# Nanobody mutations against a DUF86 domain-containing protein

The target was a DUF86 domain-containing protein from Methanoplanus.

Target sequence: MGTEYDRTFTILSNIKKYYREYEEITGEGGIPKRDEVLRYHSVSMILFTLMNLSFELGEEIISIKKLEIPRSYRDIFNVLSNAGLISEDLKGKMSSFVFYRNQLAHQYATFDEADLGIISENIDSLCDFVSLMAEIIAEDN

Starting nanobody, numbered sequentially along the chain: QVQLVESGGGLVQAGGSLRLSCAASGSISNAILTGWYRQAPGKQRELVAAINILGIPIYADSVKGRFTLSRDNAKNTVYLQMNSLKPEDTAVYYCNVFMRKNYWGQGTQVTVSS

Predicted starting complex, target first:
């Protein structure tokens, strides 16, 4: 099934799965230190995946709403904000995740638990974005 | 096709409590949103409470601290515990489940007398 809503539902299902895994790993031990090798790399990859899925979700909403095609990850949130679908505040918070996603993708050797901590401290903004996108989809149906 | 059946509405005095139930005919564990809306006469339907895909409850400001939403996935049932009811809570309450479509119950009347 190649419909835009089918892809959106798959993305949301994956976000739910990885968010639960994030909560399981961080719930008892908090944010891992670099020397907690298994937990550190697992949480790093889970957060990387959650950020990418959230960006993909934004792209799917843009496609469904027939908005301007974004030119970059950061442009996704500019397009959504200009359309009145997210606030300027949420745009800024999501744009900061583009920076950390790029660090994980390209500069992993220098990425550390301080960076990981910042992502984790702001995870609620990612959850807010996902929830708002889900509400937009529900209103359209 | 999912069918939703609400129960638990009725007449109650201000300050009282009611518990609404919504039984779904099939699994709702993958719902994007699950919850309750209400519509008072002459007003637009408004969200009361919902659980989103991440399992996070959302409440309208007017009901925060008084209403509690819960879900029993094993029973495919959603509950709304309504405490400290006020006359302005008088409305028809609708169960809603969004999966690939919006599914609505027929509604249950809640009337809060002063």
């Amino acid at each position: 099934m190649g419909t835009e809503y089918d892809r959106t539902f798959t993305i949301l299902s994956n976000i739910k799965k990885y968010y639960r895994e994030y909560e399981e790993i961080t719930g008892e031990g908090g944010i891992p230190k670099r020397d907690e090798v298994l937990r550190y790399h697992s949480v790093s990859m889970i957060l990387f995946t959650l950020m990418n899925l959230s960006f993909e979700l934004g792209e799917e909403i843009i496609s469904i709403k027939k908005l301007e095609i974004p030119r970059s990850y950061r442009d996704i949130f500019n397009v959504l904000s200009n359309a009145g679908l997210i606030s300027e505040d949420l745009k800024g918070k999501m744009s900061s995740f583009v920076f950390y996603r790029n660090q994980l993708a390209h500069q992993y050797a220098t990425f550390d638990e301080a960076d990981l901590g910042i992502i984790s401290e702001n995870i609620d903004s990612l959850c807010d974005f996902v929830s708002l996108m889900a509400e937009i989809i529900a209103e359209d149906n | 096709q999912v069918q939703l059946v609400e129960s638990g509405g009725g007449l109650v005095q201000a300050g009282g409590s009611l518990r609404l139930s919504c039984a779904a005919s099939g699994s709702i564990s993958n719902a994007i949103l699950t919850g309750w809306y209400r519509q008072a006469p002459g007003k637009q339907r408004e969200l009361v409470a919902a659980i989103n895909i991440l399992g996070i409850p959302i409440y309208a400001d007017s009901v925060k601290g008084r209403f509690t939403l819960s879900r029993d996935n094993a029973k495919n049932t959603v509950y709304l515990q309504m405490n400290s009811l006020k006359p302005e809570d008088t409305a028809v309450y609708y169960c809603n489940v969004f999966m690939r479509k919006n599914y609505w119950g027929q509604g249950t009347q809640v009337t809060v007398s002063s």

All structures and binding outcomes described here were predicted by computation, not measured.

## L33S

L33S, in the nanobody's CDR1, was predicted to be tolerated, performing about as well as the starting design. Leucine had rested against the target's E135, whereas serine, in a different binding pose, hydrogen-bonded to and lay against the target's K16. The small polar side chain thus came with another arrangement but no clear gain, and the starting design remained the baseline.

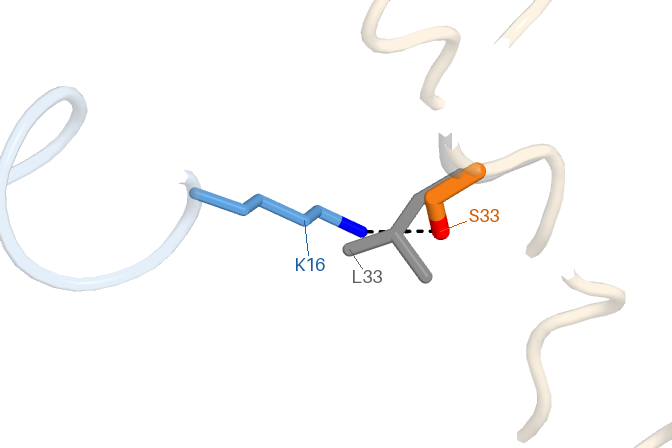
L33S near the target's K16, with the old binder laid onto the new pose, the old side chain in gray, the new one in orange and target residues in blue. Each close-up shows one of several predicted models, with close polar atoms joined by dashes; some don't hold up in repeat predictions, and the text doesn't count them.

## S29E

The CDR1 mutation S29E was expected to enhance affinity greatly. Serine had hydrogen-bonded to the target's K16 through the backbone. Glutamate kept that bond and added a salt bridge to the target's R20. A longer, negatively charged side chain probably suited this basic patch, and it cost nothing in backbone bonding. This variant became the baseline.

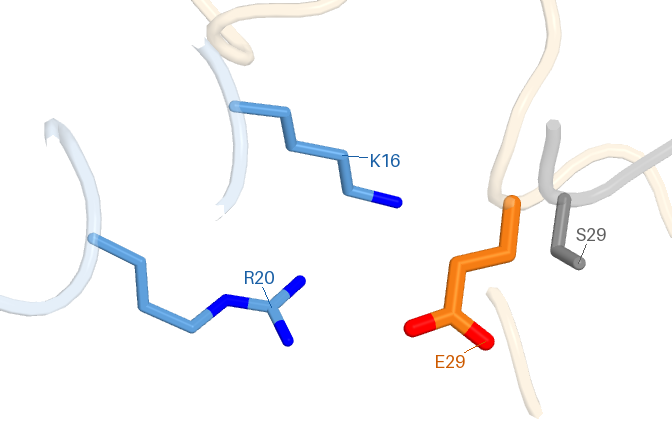
S29E with target residues K16 and R20.

## I53W

With I53W in CDR2, the nanobody was predicted to bind worse. Isoleucine had packed against the target's L12 and K16. Tryptophan left L12, spread across I15, K16, Y19, C127, V130 and S131, and hydrogen-bonded to S131.

The pose shifted as well. CDR3 picked up contacts, but the nanobody's N30 and N52 lost their hydrogen bonds to the target's K16 and S131, respectively, and its L54 lost touch with V130. The large ring seems to have gained its contacts at its neighbors' expense. The baseline kept I53.

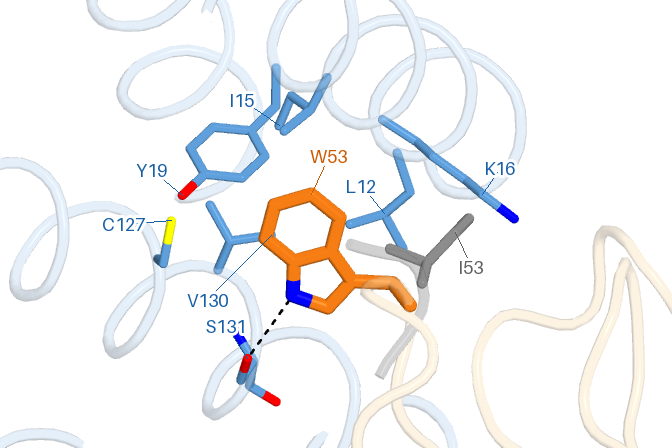
I53W among target residues L12, I15, K16, Y19, C127, V130 and S131.

## I56W and R100L

Pairing I56W in CDR2 with R100L in CDR3 was strongly disfavored by the calculation. In the baseline, I56 lay against the target's C127, while R100 formed a salt bridge with the target's D6 and rested on F9. The variant had no reliable pose, so its contacts could not be read. Leucine cannot form a salt bridge, and tryptophan may have been too bulky, but either could have been responsible. Neither was kept.

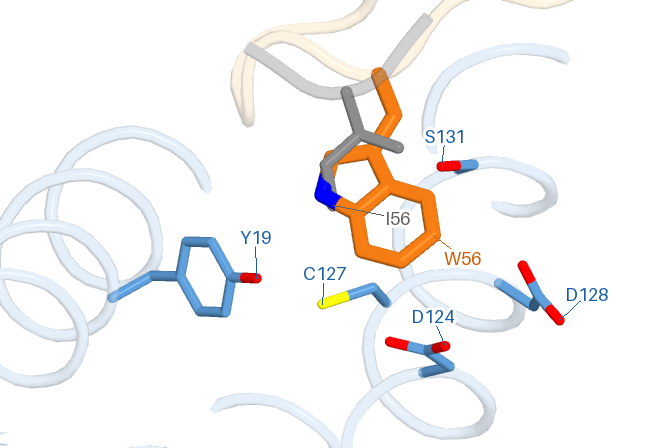
I56W near target residues Y19, D124, C127, D128 and S131.

## L33W and F98Y

L33W in CDR1, together with F98Y in CDR3, was predicted to be severely damaging. L33 had contacted the target's E135, and F98 had sat among the target's F9, I137, A138 and N141. No dependable binding arrangement emerged for the variant. Extra bulk at position 33, or a hydroxyl pushed into the largely nonpolar surroundings of position 98, might explain this. The baseline was unchanged.

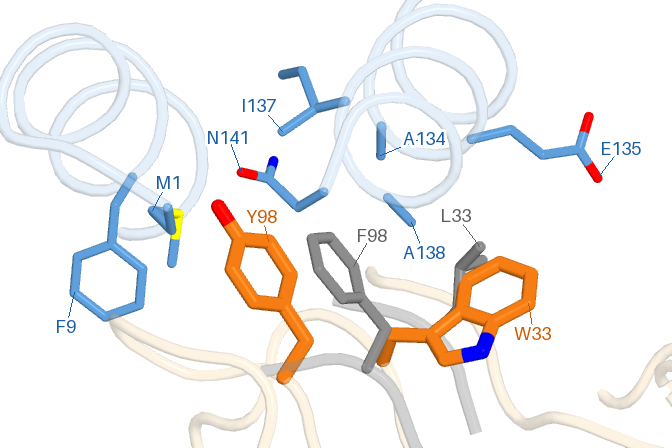
L33W and F98Y near target residues including F9, A134, E135, I137 and A138.

## N30D and I53F

The combination of N30D in CDR1 and I53F in CDR2 was favored by the calculation. At position 30, a hydrogen bond to the target's K16 became a salt bridge. At position 53, phenylalanine preserved the packing on the target's L12 and K16 and extended it to I15, V130 and A134. Meanwhile, the nanobody's I32 gave up A134 and its L54 gave up V130.

Unlike tryptophan, phenylalanine covered more of this hydrophobic surface without leaving L12. Better filling, better charge pairing or both could account for the gain. Both mutations entered the baseline.

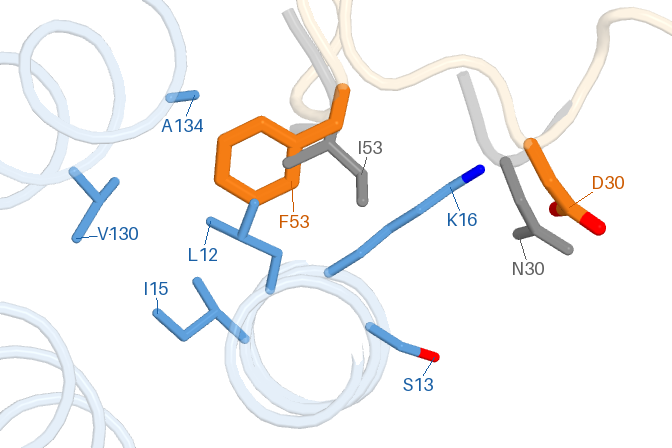
N30D and I53F with target residues including L12, I15, K16, V130 and A134.

## N52R and F98I

N52R in CDR2 and F98I in CDR3 together were expected to leave affinity about the same. Asparagine had hydrogen-bonded to the target's S131; arginine lay against that residue and formed salt bridges with D128 and E135. Isoleucine at position 98 only grazed the target's A138, giving up most of the phenylalanine's packing.

Elsewhere, the nanobody's D30 switched from the target's K16 to R20, and E29 regained a salt bridge with R20 that had lapsed in the baseline. The nanobody's I32 and F53 lost contact with L12 and I15, respectively. New charge pairs may have offset lost packing, and neither mutation was adopted.

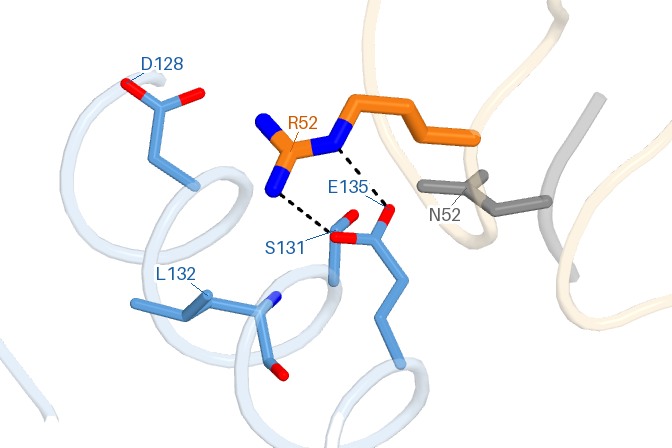
N52R with target residues D128, S131, L132 and E135.

## N102D

On its own, the CDR3 mutation N102D was expected to reduce affinity sharply. Asparagine had hydrogen-bonded to the backbone of the target's A138 and N141, and with aspartate the complex could not be modelled confidently. The side chains are similar in shape, but aspartate cannot normally donate a hydrogen bond to a backbone carbonyl. Its charge may also have been repelled by the acidic end of the target. The baseline retained N102.

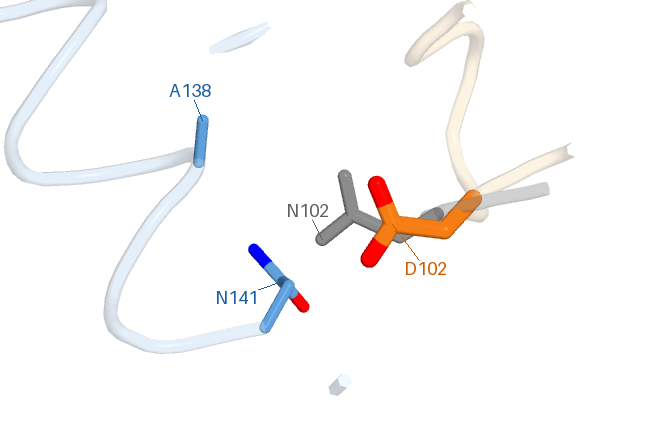
N102D beside target residues A138 and N141.

## L33I and N102H

L33I in CDR1, made with N102H in CDR3, was predicted to be advantageous. Isoleucine rested on the target's E135 just as leucine had. Histidine kept the hydrogen bond to the backbone of the target's A138 and added packing on that residue, though the bond to N141 disappeared. Its ring offers both a hydrogen-bond donor and a flat surface, which may suit this site, but the two contributions were not separated. Both mutations were carried forward.

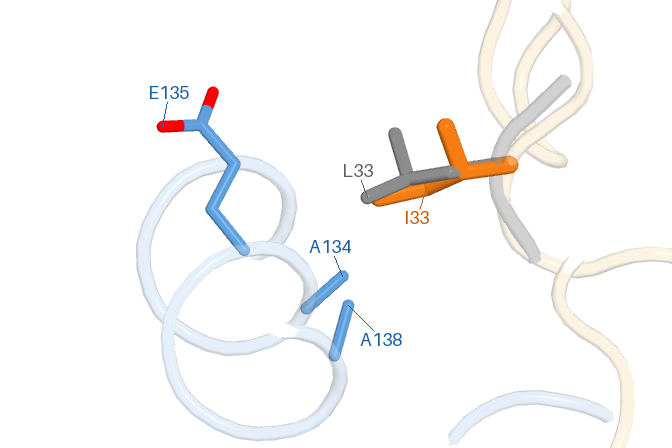
L33I near target residues A134, E135 and A138.

## I58K

The variant carrying I58K in CDR2 was predicted to bind better. Isoleucine had only brushed the target's E135, whereas lysine formed a salt bridge with it. The nanobody's F53 lost contact with the target's A134, apparently a smaller cost. A long, positively charged side chain seems to have turned a marginal position into a useful one, and K58 joined the baseline.

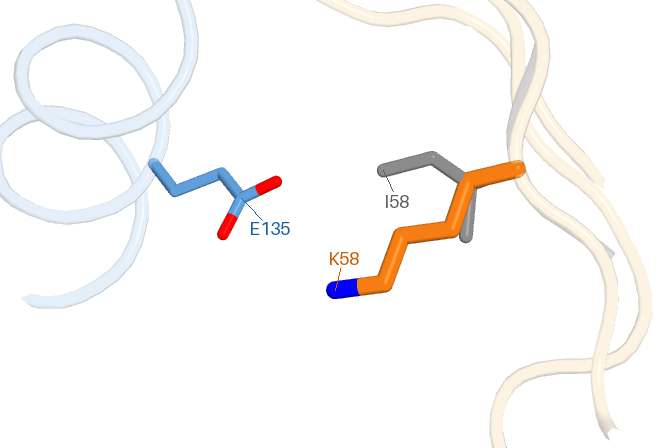
I58K with the target's E135.

## R100A and H102W

The CDR3 pair R100A and H102W was disfavored by the calculation. Alanine still touched the target's F9 but lost arginine's salt bridge to D6. Tryptophan reproduced histidine's packing and backbone hydrogen bond at the target's A138, and the nanobody's F53 regained A134. The missing salt bridge was the most visible explanation, although a cost from the larger ring could not be excluded. The baseline stood.

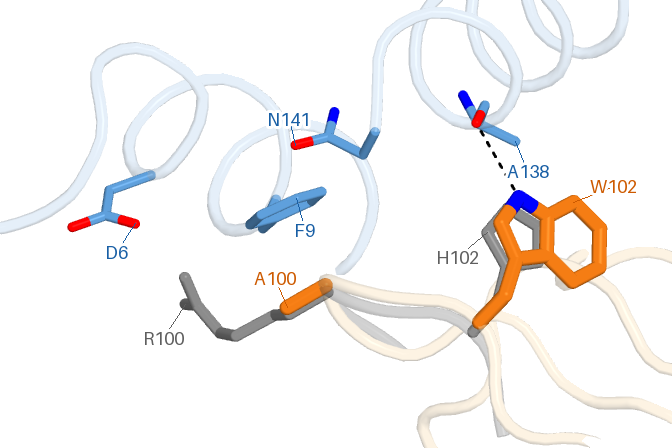
R100A and H102W with target residues D6, F9, A138 and N141.

## F53W and K58N

Combining F53W and K58N, both in CDR2, was predicted to be highly damaging. Tryptophan again left the target's L12, keeping I15, K16 and V130 while reaching C127 and hydrogen-bonding to S131. Asparagine at position 58 made no stable contact, so the salt bridge to the target's E135 was gone. Earlier single mutations had disfavored tryptophan at 53 and favored lysine at 58, so both changes plausibly contributed. Neither was retained.

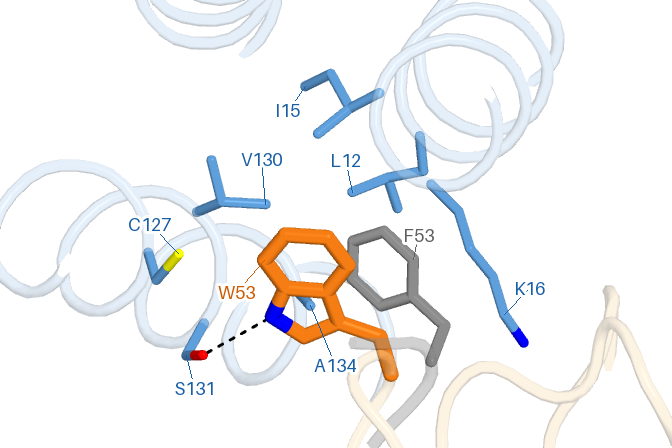
F53W among target residues including L12, I15, K16, C127, V130 and S131.

## I32L and F53R

With I32L in CDR1 and F53R in CDR2, the nanobody was predicted to bind far worse. Both original side chains had packed on the target's L12, and F53 also covered I15, K16 and V130. The variant yielded no trustworthy pose. Arginine would put a positive charge on a hydrophobic patch beside the target's K16, a likely penalty, though leucine's different branching may also have mattered. The baseline kept I32 and F53.

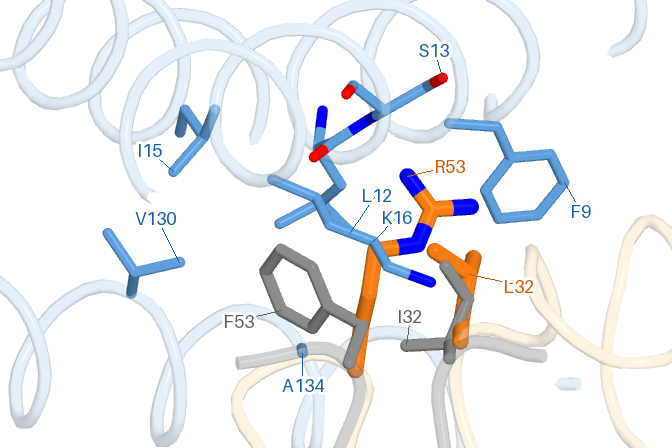
I32L and F53R near target residues including F9, L12, I15, K16 and V130.

## N52Y

N52Y in CDR2 was strongly disfavored by the calculation. Tyrosine replaced asparagine's hydrogen bond to the target's S131 with packing on S131 and E135 and a hydrogen bond to E135. The nanobody's I33 lost contact with E135, while its E29 paired with the target's R20 and its L54 reached I15 and K16.

These contacts did not readily explain so large a drop. Arginine had also given up the S131 bond in a tolerated variant, so the rigid ring may simply have fitted poorly. N52 stayed in the baseline.

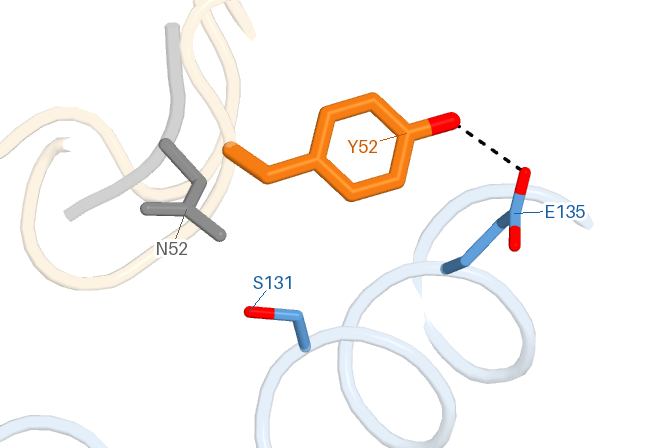
N52Y with target residues S131 and E135.

## I32Q

I32Q in CDR1 was predicted to be tolerated, with no clear change from the baseline. Isoleucine had contacted the target's L12; glutamine leaned on F9 instead, and the nanobody's F53 regained the target's A134. This position apparently did not require a strictly hydrophobic side chain. The mutation was not adopted.

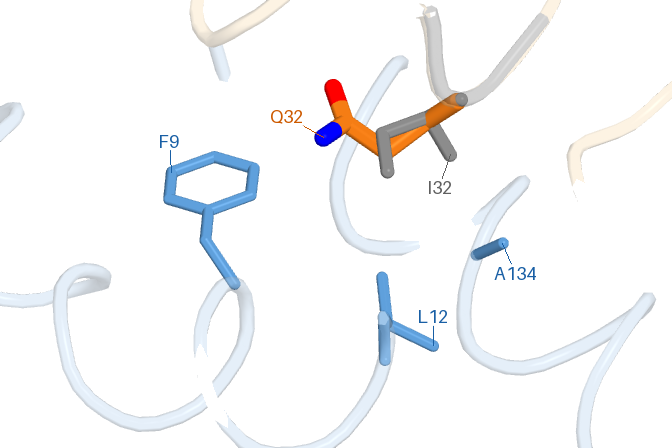
I32Q near target residues F9, L12 and A134.

## The final design

The best design carried S29E, N30D, L33I, I53F, I58K and N102H. It was predicted to bind far better than the starting nanobody, with a confidently modelled interface.

Final sequence: QVQLVESGGGLVQAGGSLRLSCAASGSIEDAIITGWYRQAPGKQRELVAAINFLGIPKYADSVKGRFTLSRDNAKNTVYLQMNSLKPEDTAVYYCNVFMRKHYWGQGTQVTVSS

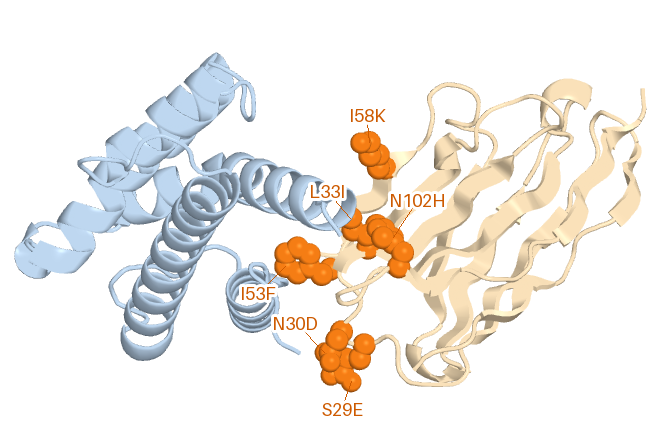
The whole final complex, with the target in pale blue, the nanobody in pale orange and side chains that differ from the start as orange spheres.

## What the predictions favor

The predictions favor hydrophobic packing on the target's helices, flanked by complementary charges. Nanobody F53 covers the target's L12, I15, K16 and V130, with L54 on Y19, C127 and V130 and I56 on C127. Nanobody F98 occupies the patch around the target's F9, I137 and A138, and the aliphatic I32 and I33 rest on L12 and E135, respectively.

Around this core, the favored designs have positive side chains at nanobody positions 58 and 100, facing the target's E135 and D6. They have acidic ones at 29 and 30, near the target's K16 and R20, although neither salt bridge persisted in the final model. A compact polar residue at 52 suits the target's S131, and a hydrogen-bond donor at 102 suits the backbone of A138.

The clearest things to avoid are tryptophan at 53, tyrosine at 52 and aspartate at 102, each disfavored on its own. Removing the charge at 58 or 100, placing arginine at 53, and enlarging 33, 56 or 98 were disfavored only in pairs, so those warnings are less certain.